Interviewer: The target is a DUF4160 domain-containing protein from Cytophagaceae, possibly a single domain of it.

Target sequence: MPTIFRKQGWRVFFYSNEGNEQMHIHAIKGETEVKYWISQKLNMISYANSFNLKPMQQREIEELLIEQLPRIIKTWNNYFNFYQ

Starting minibinder: QNNLELLAELIAARTAKGDLVIAIALAEELIEKAEKKGDKEILAKLKKALKEVKKAFKEIEKKKFIDEKDHEEIEKFINKHMDEMFDLEEKLQ

Designer: All structures and binding changes here are computed, not measured, and reflect how a prediction model judges each variant's interface.

Interviewer: What does Lys17Met/Glu89Gln do to the starting binder, our first template?

Designer: It underperforms badly in silico. Lys17 in helix 1 rests on the target's Phe82, and Glu89 in helix 3 forms a salt bridge with its Arg71. The candidate has no reliable docked position. Neutral glutamine cannot keep that charge pairing, though either substitution could be responsible.

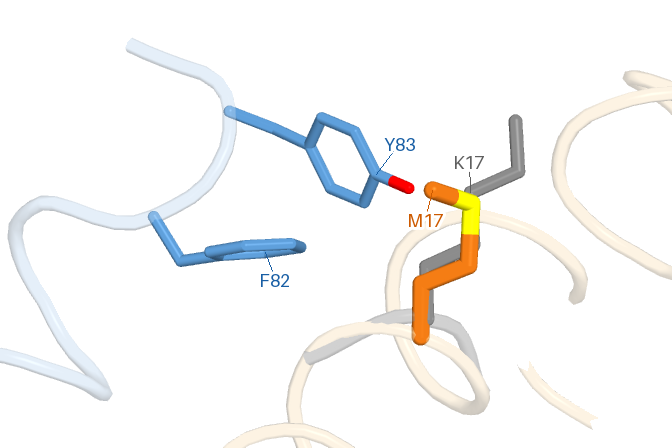
Lys17Met, overlaid on the earlier pose, near target Phe82 and Tyr83, with the old side chain gray, the new orange and target residues blue. Only one of the repeated predictions is pictured each time, with dashes for its possible hydrogen bonds; only those that persist from model to model count as bonds in the text.

Interviewer: And Leu30Pro?

Designer: It falls far below the template in silico. Leu30 only grazes the target's Arg71, yet the predicted docking becomes uncertain. Proline lacks a backbone amide hydrogen and probably disrupts helix 1.

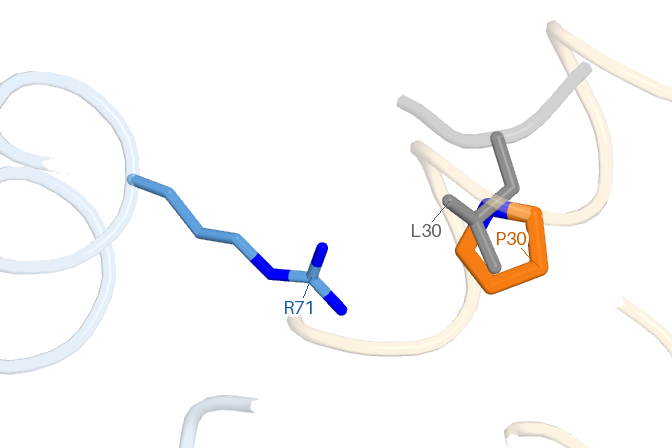
Leu30Pro near target Arg71.

Interviewer: What about Ala25Phe, in the same helix?

Designer: That underperforms in silico. The ring, like the alanine, only skims the target's Asn78, so its bulk adds little contact. Binder Arg14 gains a backbone hydrogen bond to target Tyr83, and the contacts leave the decline unexplained.

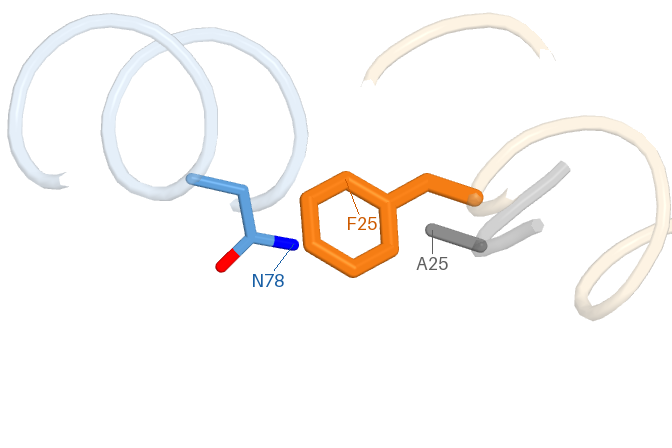
Ala25Phe beside target Asn78.

Interviewer: How does Ile11Ala fare?

Designer: It outperforms in silico and becomes the template. Neither side chain keeps steady contact with the target, so any benefit is presumably indirect, perhaps through alanine's preference for helices.

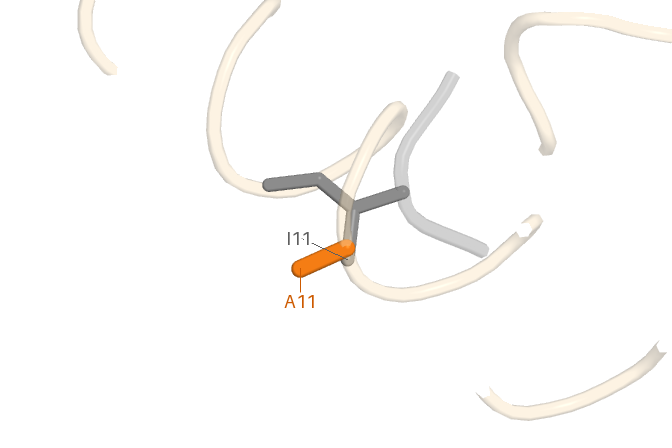
Ile11Ala, with no target residue close enough to show.

Interviewer: And Glu29Met/Glu89Leu?

Designer: The pair underperforms severely in silico. These glutamates, from helices 1 and 3, both form salt bridges with the target's Arg71, and Glu29 also lies against it. With hydrophobic replacements, the model finds no convincing placement, which suggests that this arginine needs an acidic partner.

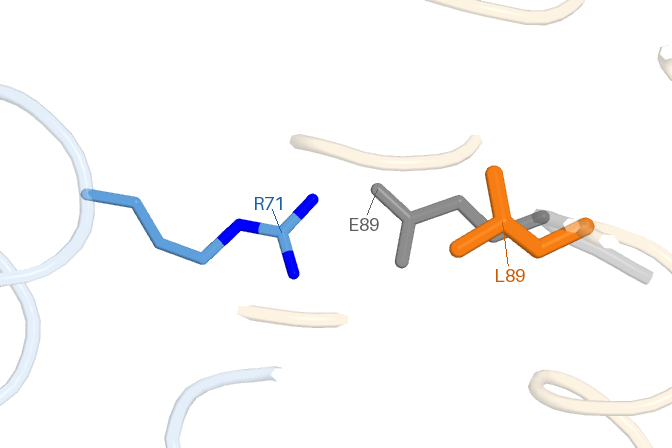
Glu89Leu, overlaid on the earlier pose, near target Arg71.

Interviewer: What happens with Asp19Phe/Phe57Thr?

Designer: In silico, it underperforms. Phe19 settles against the target's Pro2, which the aspartate only brushed. In helix 2, however, the small threonine gives up Phe57's contact with target Phe82. Losing that aromatic packing may outweigh the gain.

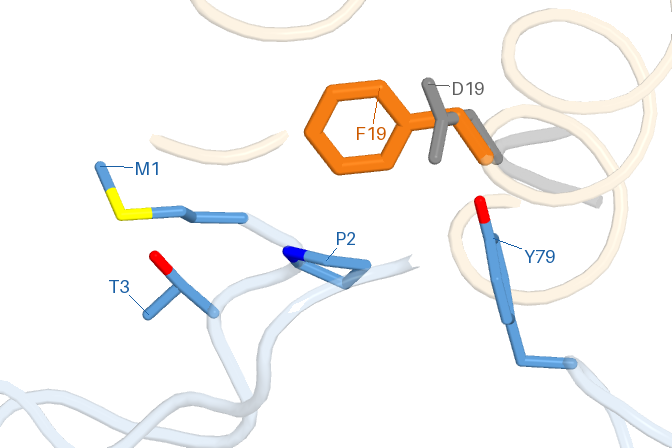
Asp19Phe among target Met1, Pro2, Thr3 and Tyr79.

Interviewer: What about Val21Ala?

Designer: This candidate underperforms in silico too. Val21 in helix 1 nestles against the target's Asn78 and Phe82, while alanine holds on to neither. A lone methyl group seems too short to reach them.

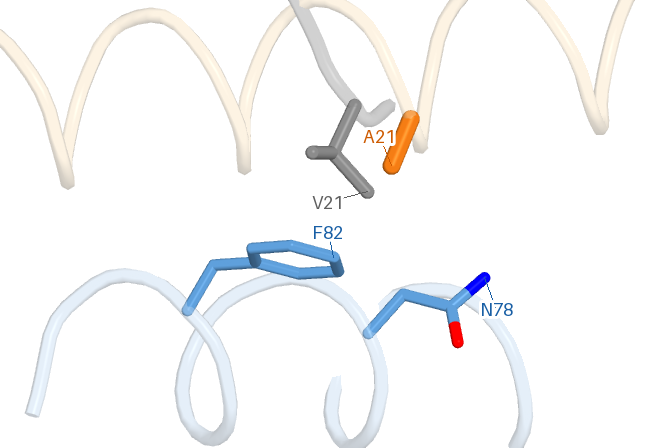
Val21Ala beside target Asn78 and Phe82.

Interviewer: And Phe86Gln/Glu89Asp, in helix 3?

Designer: It underperforms by a wide margin in silico, with no dependable binding arrangement. Phe86 lies across the target's Thr3, Ile4, Phe5 and Arg6, and polar glutamine is a poor replacement for its ring. Asp89 keeps the charge but has less reach toward target Arg71. Both could contribute.

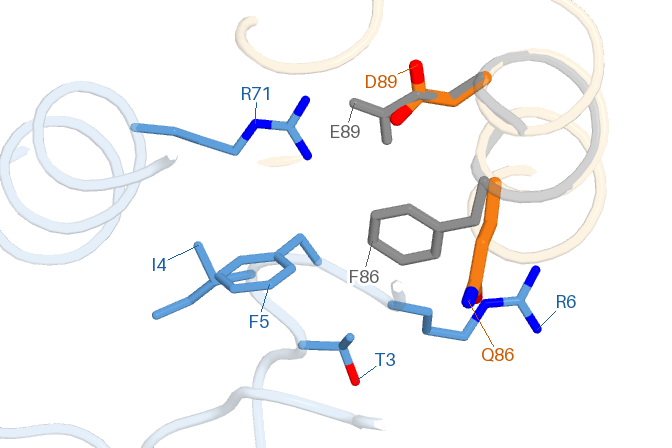
Phe86Gln/Glu89Asp, overlaid on the earlier pose, with target Thr3 through Arg6 and Arg71.

Interviewer: How does Phe86Leu do?

Designer: It also underperforms heavily in silico. Leucine is hydrophobic, yet this substitution alone leaves the docking unresolved. The target's strand around Ile4 and Phe5 apparently needs the broad, flat surface of a ring.

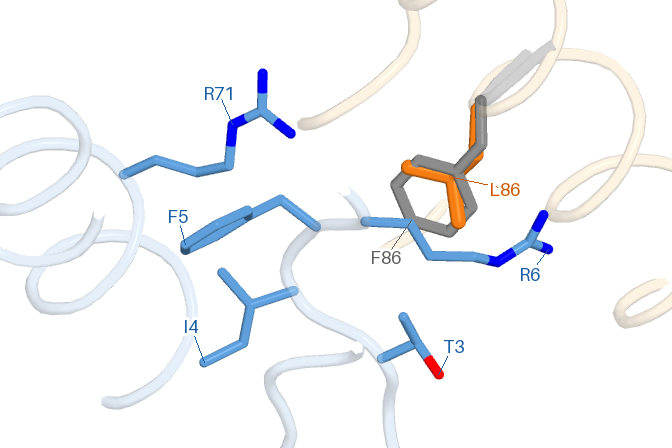
Phe86Leu with target Thr3 through Arg6 and Arg71.

Interviewer: And Ile22Gly/Phe86Gln?

Designer: In silico it lands far behind the template, again without a trustworthy pose. Besides losing the Phe86 ring, it removes Ile22's packing against the target's Pro2, Thr75 and Tyr79. Glycine may also loosen helix 1, but its share of the damage is unknown.

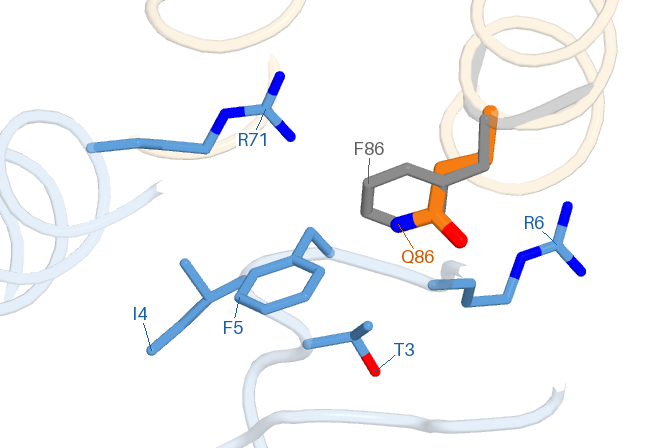
Phe86Gln, overlaid on the earlier pose, with target Thr3 through Arg6 and Arg71.

Interviewer: What does Met82Leu do?

Designer: It underperforms in silico. The binder's Met82, in helix 3, lightly touches the target's Thr3, and leucine loses even that. Methionine's longer, flexible chain may fit better, though such a faint contact explains little.

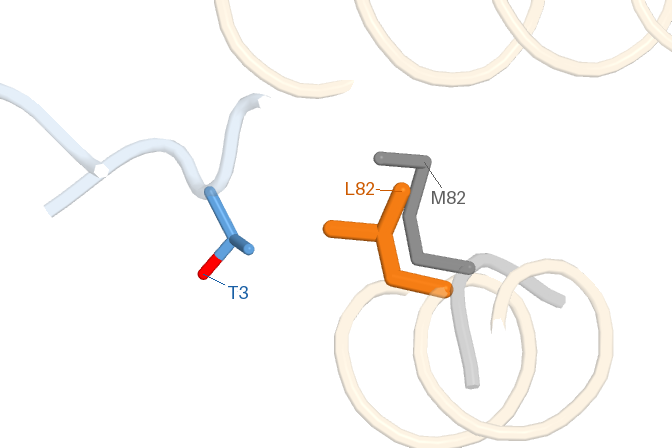
Met82Leu near target Thr3.

Interviewer: What about Leu26Val/Asp87Ala?

Designer: The result is a steep drop in silico, and the binder's placement becomes doubtful. Leu26 only skirts the target's Arg71, whereas Asp87 forms a salt bridge with its Arg6. Losing that bridge is a plausible cause, but valine's weaker helix preference could matter too.

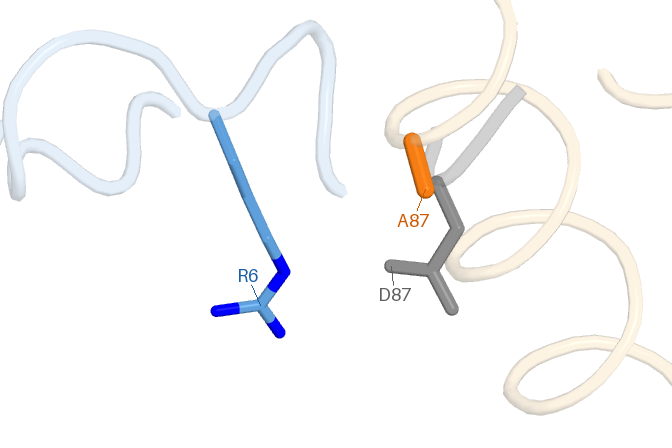
Asp87Ala near target Arg6.

Interviewer: And Thr15Glu/Gln93Asp?

Designer: It strongly outperforms in silico, and both substitutions enter the template. Thr15 grazes the target's Tyr79 and Tyr83, and Glu15 is similarly light on Ser16 and Tyr79. At the binder's tail, Asp93 turns a faint contact with target Lys7 into a salt bridge. Binder Glu89 also pairs with Lys7, although binder Lys33 brings a like charge near it. Charge matching may explain the gain, but neither substitution is isolated.

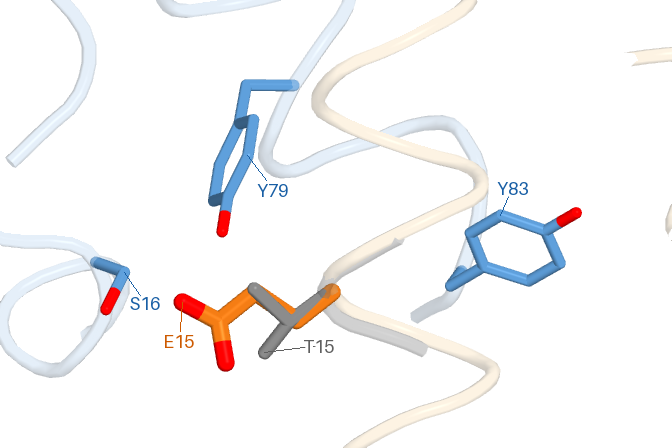
Thr15Glu near target Ser16, Tyr79 and Tyr83.

Interviewer: How does Gly18Ile/Glu29Tyr compare?

Designer: It underperforms sharply in silico. Ile18 presses on the target's Tyr79, Phe82 and Tyr83, where glycine made little contact, but Tyr29 forfeits the salt bridge and packing with target Arg71. Binder Val21, Ile22 and Phe57 also lose their packing on target Asn78, Thr75 and Phe82, respectively. Isoleucine may wedge the helices apart, or the missing charge may let them shift.

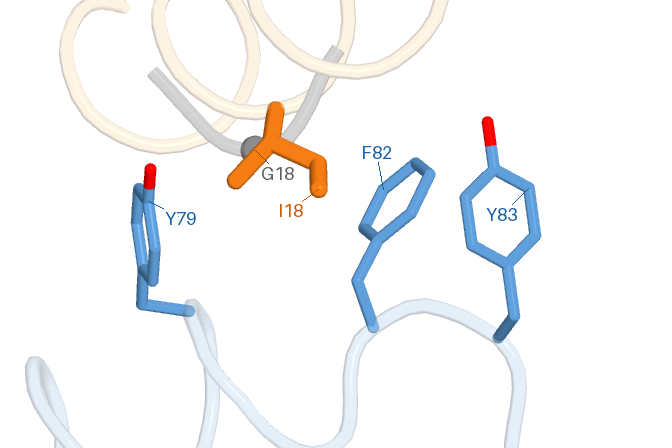
Gly18Ile against target Tyr79, Phe82 and Tyr83.

Interviewer: And Arg14Met/Lys17Met?

Designer: That pair underperforms in silico. Arg14 lies against the target's Tyr83, and Lys17 against both Phe82 and Tyr83. The methionines pack only on Phe82, and binder Val21 slips off target Asn78. Long, positively charged side chains can sit favorably on aromatic rings, which may suit Tyr83 better.

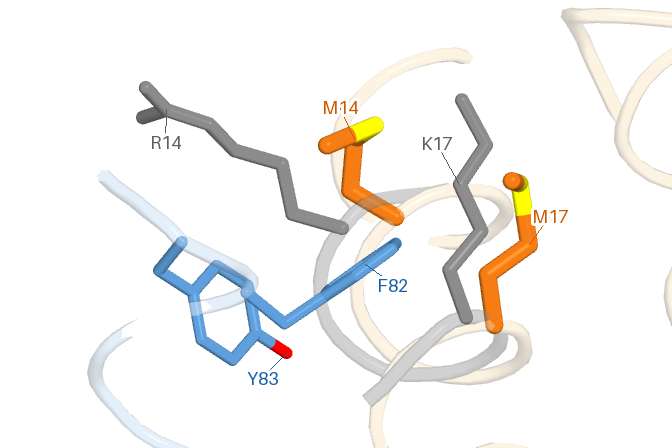
Arg14Met/Lys17Met beside target Phe82 and Tyr83.

Interviewer: What about Asp19His?

Designer: It outperforms in silico, so it joins the template. Asp19 only brushes the target's Pro2 and Tyr79, while histidine packs against Pro2. Binder Glu15 also closes in on target Ser16, and Ile22 on target Asn78. A ring seems to suit the proline, so the earlier Asp19Phe may have been held back by Phe57Thr.

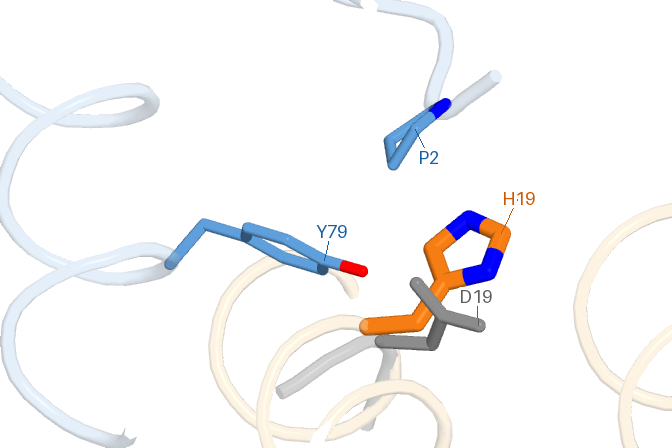
Asp19His near target Pro2 and Tyr79.

Interviewer: And Gly18Ala/Asp83Glu?

Designer: This candidate outperforms in silico, and both substitutions carry forward. Ala18 packs on the target's Tyr79 and Phe82, which glycine scarcely reached. In helix 3, Asp83's backbone hydrogen bond with target Arg6 gives way to salt bridges from the longer Glu83 to Arg6 and Arg11. Binder Glu89 loses its bridge to target Lys7. The snug methyl, the longer acid or both could be helping.

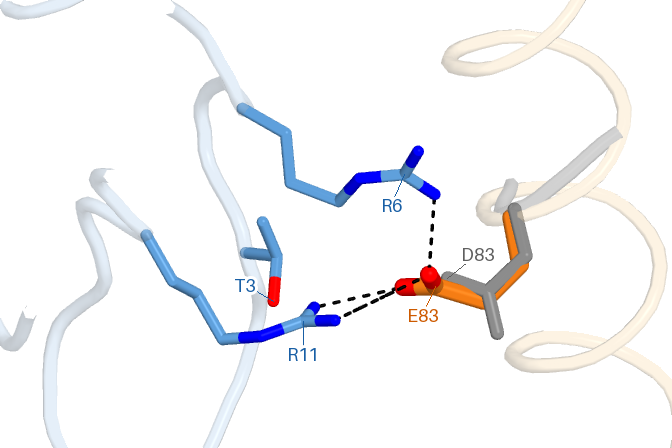
Asp83Glu with target Thr3, Arg6 and Arg11.

Interviewer: What happens with Leu26Phe/Glu83Ile?

Designer: It underperforms greatly in silico. Phe26 leans on the target's Arg71 more than leucine does, and binder Glu15 gains a hydrogen bond to target Tyr83. Ile83, though, merely packs on target Arg6, giving up the salt bridges to Arg6 and Arg11. The lost charge is a likely cause, although Phe26 may contribute.

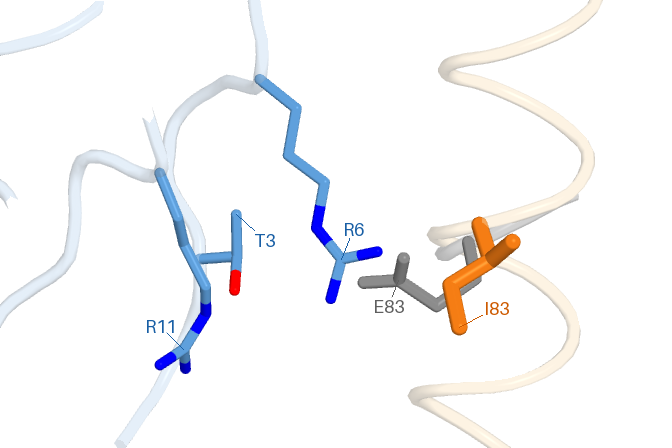
Glu83Ile with target Thr3, Arg6 and Arg11.

Interviewer: Which design is best overall?

Designer: The template carrying Ile11Ala/Thr15Glu/Gly18Ala/Asp19His/Asp83Glu/Gln93Asp. It far outperforms the starting binder in silico, and its interface is predicted with confidence.

Final sequence: QNNLELLAELAAAREAKAHLVIAIALAEELIEKAEKKGDKEILAKLKKALKEVKKAFKEIEKKKFIDEKDHEEIEKFINKHMEEMFDLEEKLD

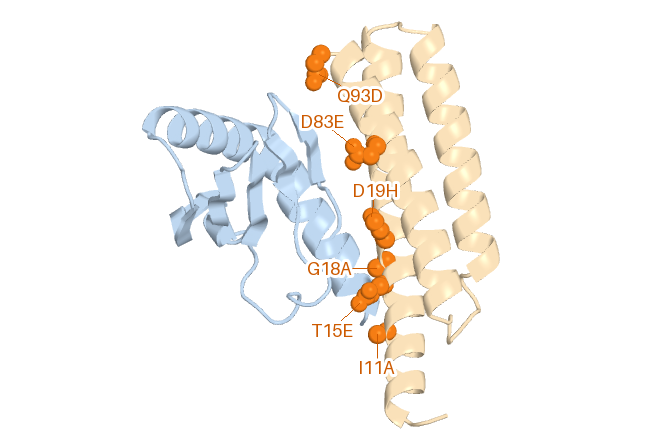
The final complex, with the target pale blue, the binder pale orange and side chains that differ from the start as orange spheres.

Interviewer: So what does this target want from a binder?

Designer: The predictions favor an aromatic ring at binder position 86, covering the target's Thr3 through Arg6. They also favor acids facing the target's arginines: Glu29 and Glu89 for Arg71, Glu83 for Arg6 and Arg11, and Asp87 for Arg6. Asp93 may help near target Lys7, though its bridge is not a steady part of the final interface.

Along the target's helix from Thr75 to Tyr83, they favor close nonpolar packing from the binder's Ala18, Val21, Ile22 and Phe57, with long, basic Arg14 and Lys17 on the aromatic rings. Binder His19 covers target Pro2, and Glu15 rests on target Ser16.

They disfavor replacing Phe86, even with leucine, trimming Val21, swapping Met82 for leucine, adding bulk at position 25 or putting proline into helix 1. Every candidate that removes an acid facing an arginine is predicted to be much weaker, though each carries a second substitution, so the case for keeping those charges rests on the overall pattern.